The starting design is a 65-residue minibinder that lays one strand alongside a strand of its target, a polymerase beta nucleotidyltransferase domain-containing protein from unclassified Betaproteobacteria, and rests a helix on the neighbouring surface.

Target: MRTIDATSAKNRFGELIEACRAGPVAVRRHGRVVAYVVAPHEFGTGGLELQLGAALRAAGARYATLFGSVSRGSAGPESDVDIAVSLGRPMTTAQRVDLIGRLAEVAGRAVDLIDLETAGGLVFARAMQGRELLCDAAGTRQRLIARLLRAEEDRRVSAIAARGARAGLFR

Starting binder: PRVDFPKGRSVTLRGGVVNVHVDGIVIIAPADRRTFELVAEMLARNKDAEEIFSLILDEEERMSQ

All structures and effects here are computational: prediction, not an assay, decides each outcome.

On the binder's fourth strand, Val26 and Ile28 make backbone hydrogen bonds with target Val38 and Tyr36. On its second helix, Phe53 sits among target Ala9, Lys10, Phe13, Leu16, Val27 and Val37, with Leu57 packed alongside. The helix's acidic residues meet positive charges: Asp58 pairs with target Lys10, and Glu60 with target Arg29 and Arg32. Elsewhere, Arg14, Gly15 and Val17 reach a patch formed by target Arg96, Asp112 and Ile114.

Each variant is compared with the parent sequence, the best design so far. Residues belong to the binder unless marked as the target's.

If you make H21E in this binder, predicted binding stays put. His21, on the third strand, hydrogen bonds to target Asp80, whereas the glutamate only grazes target Gln142. Arg14 and Gly15 lose contacts while Val17 and Val26 gain others, so the changes may offset one another. The mutation is not kept.

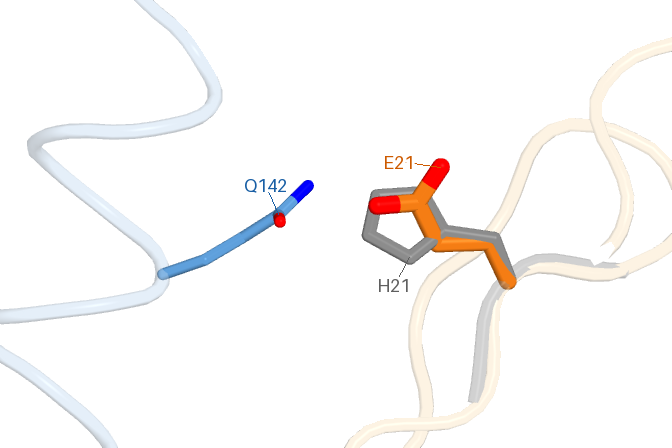
H21E near target Gln142, with the old binder laid onto the new pose; in close-ups the old side chain is gray, the new one orange and target residues blue. The close-ups each come from a single predicted structure, whose polar contacts are dashed; only those that persist from model to model count as bonds in the text.

If the binder is given P1M + D48P + I56V, it is expected to bind no differently. These positions lie in the first strand, a loop and the second helix. None holds a steady contact with the target before or after, and the parent sequence stands.

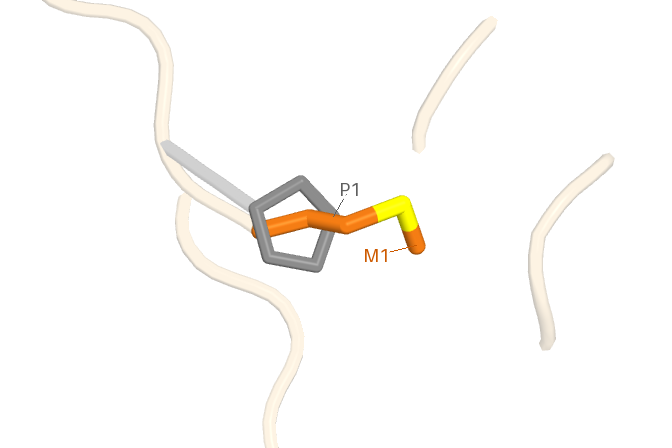
P1M, with no target residue close enough to draw.

Predicted binding after A29T: essentially unchanged. On the fourth strand, threonine keeps alanine's packing against target Ala35 and adds a hydrogen bond to the backbone of target Val34. However, Asn19, Ile28 and Phe53 give up contacts elsewhere. An added hydrogen bond need not be a net gain, and Ala29 stays.

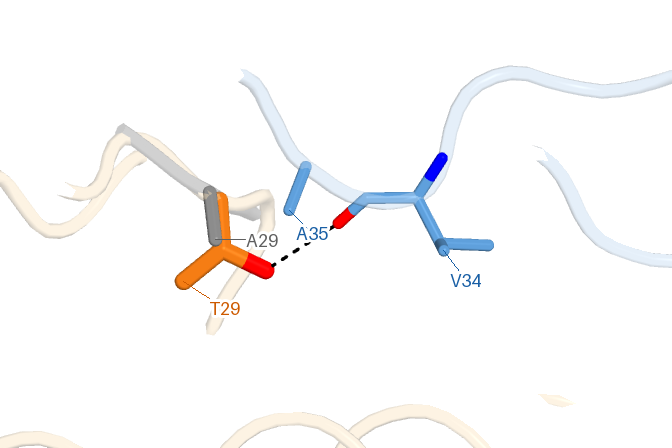
A29T beside target Val34 and Ala35.

If you make I27N + L57F + E60R, predicted binding drops sharply. In the parent sequence, Ile27 brushes target Tyr36, Leu57 fits against target Ala6, Lys10 and Val27, and Glu60 bridges to target Arg29 and Arg32. The variant cannot be placed reliably, so its contacts are unknown. Charge repulsion at position 60 and crowding at 57 are plausible causes, but neither is isolated.

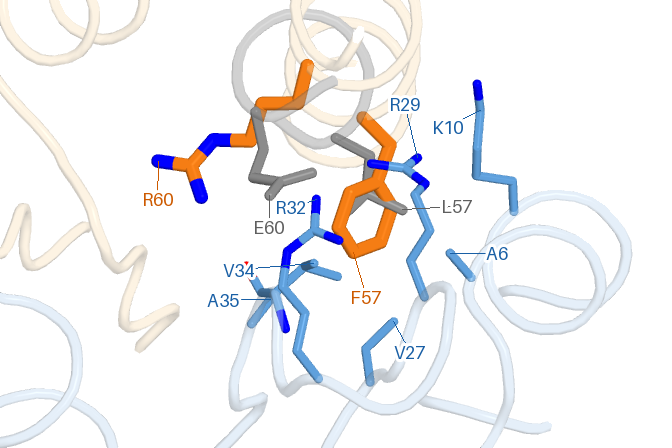
L57F and E60R laid onto the earlier pose, near target Ala6, Lys10, Val27, Arg29 and Arg32.

Given V26P, the binder is expected to bind the target worse. Proline retains a backbone hydrogen bond with target Val38 and adds packing against target Val38 and Pro40. Yet Asn19 loses its bond to target Val111, and Ile28 leaves target Ala110. Proline's constrained backbone generally suits strands poorly and may disturb how this one sits.

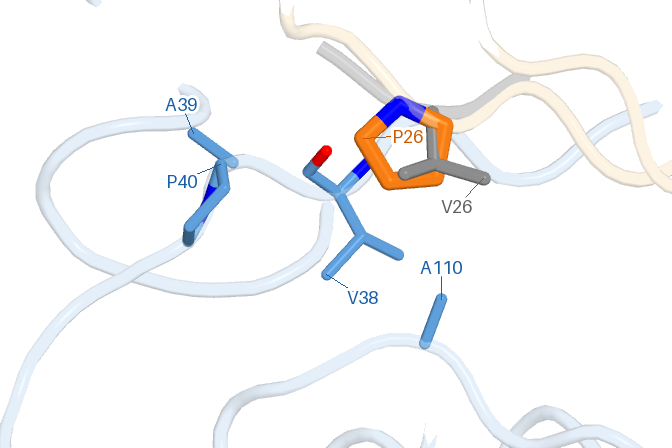
V26P among target Val38, Ala39, Pro40 and Ala110.

Computed binding after V17Y + F53V + E60W: reduced. The pose shifts, and Tyr17 meets target Ala54 and Ala55 instead of target Arg96. Val53 reaches only target Phe13 in the pocket that phenylalanine fills, while Trp60 lies against the target arginines without forming salt bridges. Lost packing and lost charge pairing could both contribute.

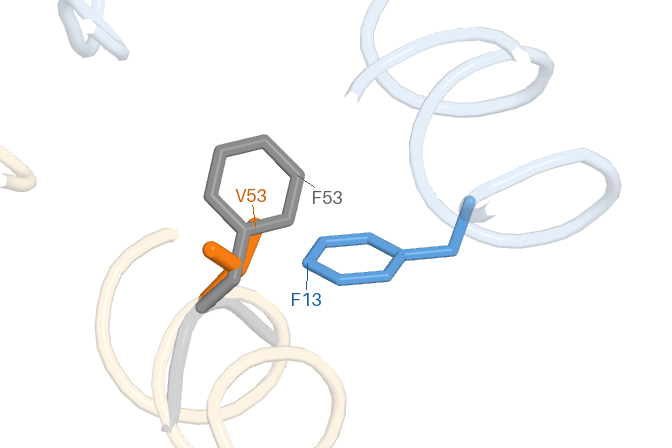
F53V beside target Phe13, with the old binder laid onto the new pose.

If you make A31S + L55F + D58E, modelled binding holds level. Positions 31 and 55 have no lasting target contact in either form. Glu58 keeps the salt bridge that aspartate makes with target Lys10, suggesting that this flexible lysine accommodates either acid. The starting design remains the parent sequence.

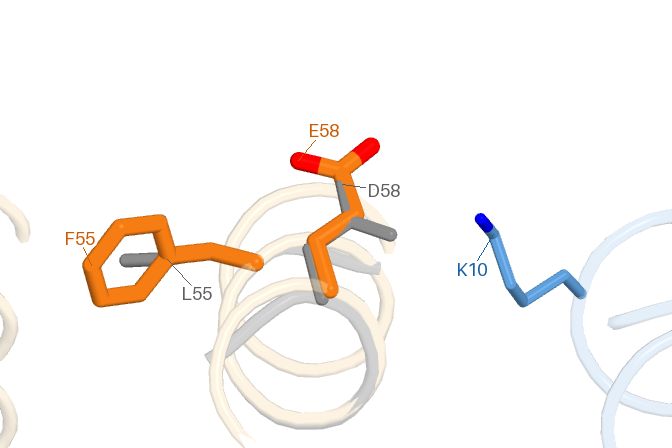
D58E and L55F, with target Lys10.

If the binder is given I25T + I28A + F53W, it is predicted to bind far worse. Originally, Ile25 touches target Ile17 and Val37, Ile28 touches target Tyr36, Ile100 and Ala110, and Phe53 fills its pocket. No trustworthy pose emerges for the variant. The strand mutations remove hydrophobic surface and tryptophan may overfill the pocket, although their effects cannot be separated.

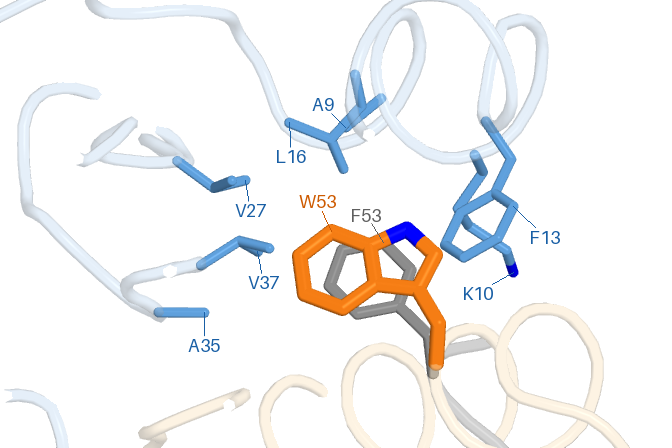
F53W amid target Ala9, Lys10, Phe13, Leu16, Val27 and Val37.

Predicted binding after R14H: about the same. On the second strand, histidine preserves the packing against target Ile114 but gives up arginine's salt bridge with target Asp112. That bridge therefore seems to contribute little, as is common for charge pairs that compete with water. Arg14 is retained.

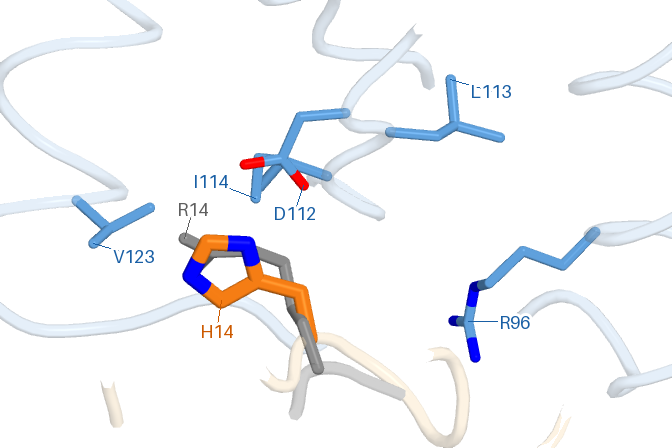
R14H near target Arg96, Asp112 and Ile114.

If you make D48P alone, computed binding stays put. Neither residue at this loop position engages the target steadily. The loop apparently tolerates proline, unlike strand position 26, but gains nothing from it.

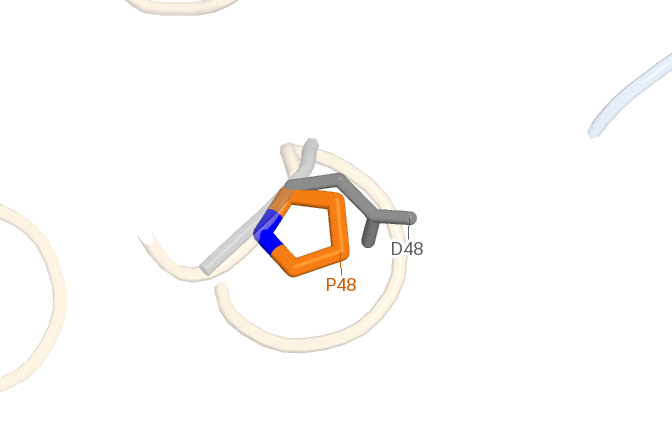
D48P, with no target residue within drawing range.

Given only P1M, the binder is expected to bind much as before. The first residue has no stable target partner as either proline or methionine, in keeping with the earlier combined variant. The parent sequence is unchanged.

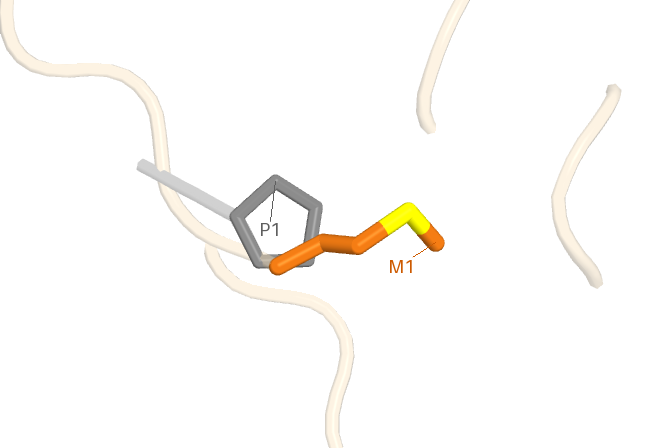
P1M, shown without target residues because none is near enough.

Modelled binding after V17E + V26Y + E60M: reduced. Glu17 loses valine's contact with target Arg96. Tyr26 keeps the backbone bond to target Val38 but leans on target Pro40 instead of target Ala110, and Met60 still touches target Val34 but cannot form salt bridges. The pose also shifts, breaking contacts at Arg14 and Gly15, and no single mutation can be blamed.

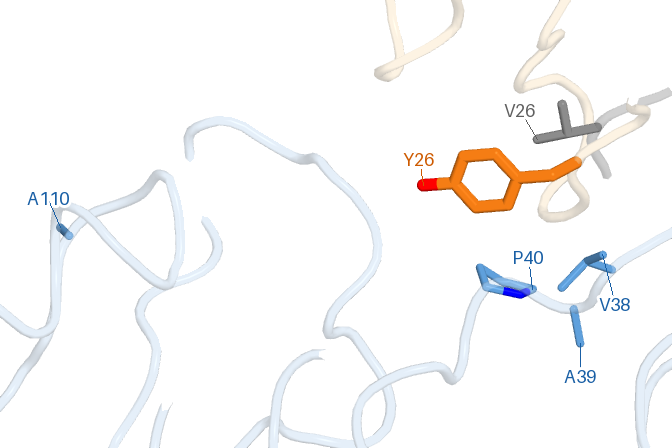
V26Y near target Val38, Ala39, Pro40 and Ala110.

If you make L13F + K47Y + E60D, predicted binding goes up. Binder positions 13, in the second strand, and 47, in a loop, have no steady target contact before or after. Asp60 keeps glutamate's salt bridges with target Arg29 and Arg32 and its packing on target Val34, while Glu61 stops packing against target Arg29. These contacts do not explain the gain. All three mutations enter the parent sequence.

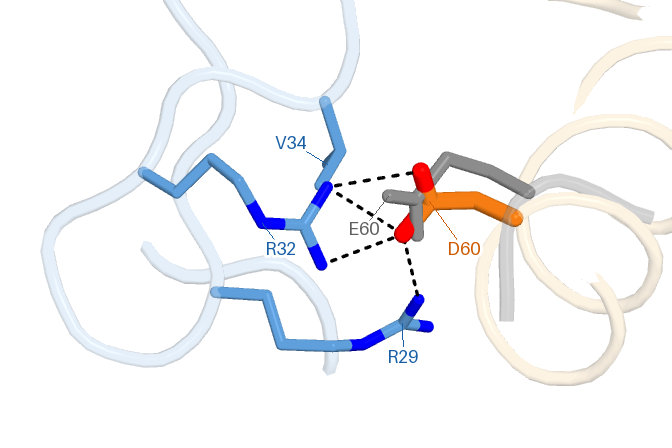
E60D with target Arg29, Arg32 and Val34.

If this new parent sequence is given H21E + A29F + D60E, it is expected to bind no differently. In a shifted pose, position 21 trades its hydrogen bond to target Asp80 for contact with target Pro40, and Phe29 rests on target Ala35 as alanine does. Glu60 makes the same salt bridges as Asp60, suggesting that charge matters more than length here, though the other mutations could mask a difference. None is carried forward.

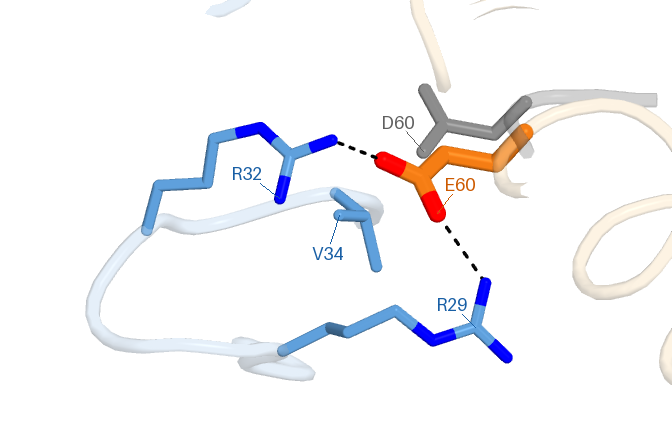
D60E with target Arg29, Arg32 and Val34, the old binder laid onto the new pose.

Predicted binding after I56T: improved. Neither isoleucine nor threonine at this helix position steadily touches the target, but the pose changes. Arg14 leaves target Asp112 and Ile114, Gly15 switches its backbone hydrogen bond from target Thr93 to target Glu105, and Val17 settles against target Ala54 and Ala55. The effect is presumably indirect. The previous variant shifts similarly without benefit, so the new contacts alone do not account for it. Thr56 joins the parent sequence.

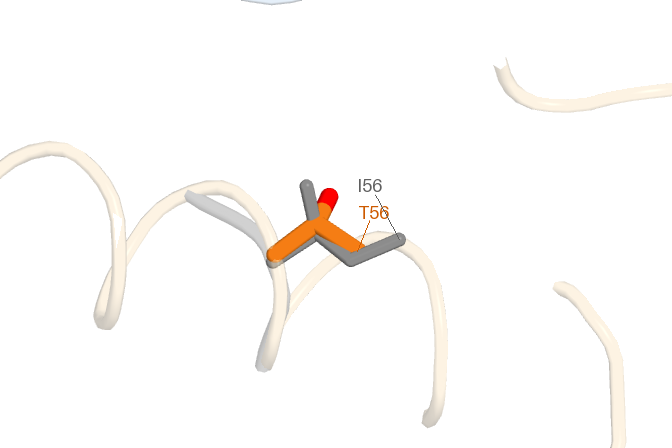
I56T, with the old binder laid onto the new pose and no target residue close enough to draw.

If you now make V26S, computed binding falls steeply. In the current pose, Val26 nestles against target Val38, Pro40 and Phe43. Serine keeps the backbone hydrogen bond but loses all of that packing, and Asn19 and Ile25 lose contacts too. New contacts at Ala29 and Asp60 do not compensate. Strand pairing here appears to need the support of a hydrophobic side chain, and Val26 stays.

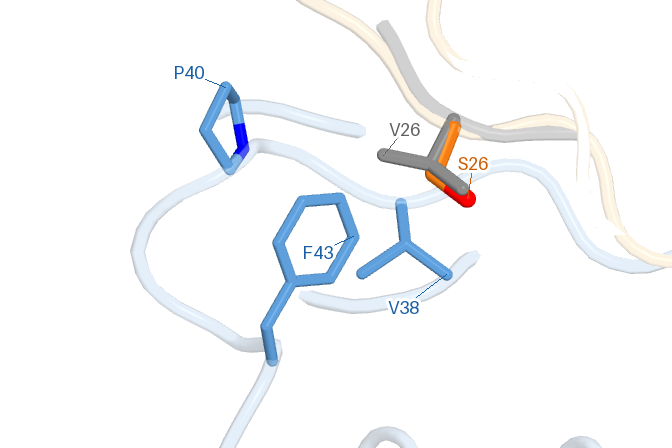
V26S facing target Val38, Pro40 and Phe43.

If the binder is given E61R, it is predicted to bind about as well. Glu61, near the end of the second helix, by now only skims target Arg29. Arg61 packs against that residue, bringing like charges together. Packing may offset repulsion, or the position may simply matter little. The mutation is not adopted.

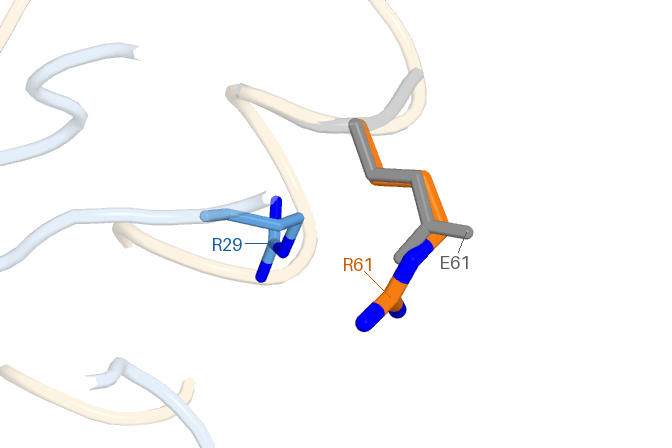
E61R beside target Arg29.

Modelled binding after I25L + P30I + S54D: reduced. Leu25 holds target Ile17 but loses target Val37. Ile30 keeps proline's contacts with target Ala54, Arg57 and Ala58 and adds packing and a backbone bond with target Val34, while Asp54 meets target Lys10 more closely than serine does. Elsewhere, Asn19 and Val26 lose some packing and Asp60 loses a salt bridge to target Arg57. The losses may outweigh the additions, and the variant is set aside.

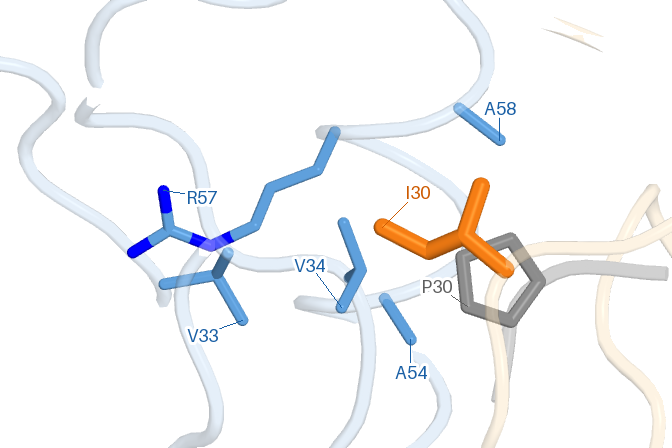
P30I near target Val34, Ala54, Arg57 and Ala58.

The best design overall carries L13F + K47Y + I56T + E60D. It is predicted to bind far better than the starting design, and its interface is modelled with confidence.

Final binder: PRVDFPKGRSVTFRGGVVNVHVDGIVIIAPADRRTFELVAEMLARNYDAEEIFSLTLDEDERMSQ

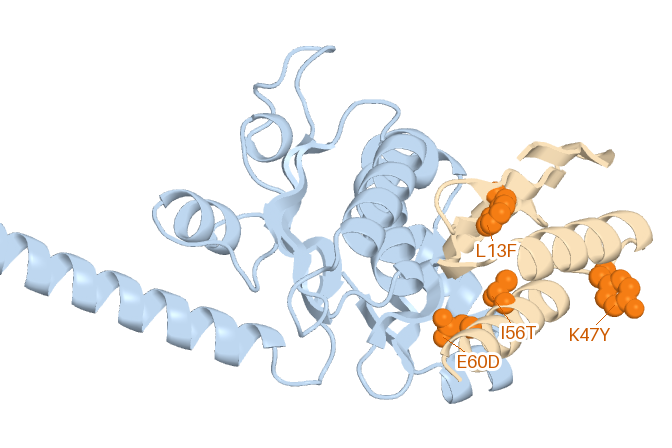
The whole final complex, with the target pale blue, the binder pale orange and side chains that differ from the start as orange spheres.

For this target, the predictions favor a paired strand backed by hydrophobic side chains. Val26 and Ile28 bond to the backbone of target Val38 and Tyr36 while packing around target Phe43, and Ile25 covers target Ile17 and Val37. Nearby, Val17 and Pro30 rest against the target helix bearing Ala54, and polar Arg14 and Asn19 hydrogen bond to target Gln51.

On the binder's helix, they favor Phe53 in the pocket around target Phe13, aliphatic Leu57 beside it, and acids at 58 and 60, which in the final pose pair with target Lys10 and with target Arg29 and Arg57, respectively. These preferences rest on contacts and combined mutations. Away from direct contact, Thr56 is favored in its own right, and binder Phe13 and Tyr47 only as a group with Asp60.

The clearest things to avoid are serine and proline at position 26. Combinations that resize Phe53, replace Ile25 or Ile28, or remove the negative charge at 60 are also predicted to weaken binding.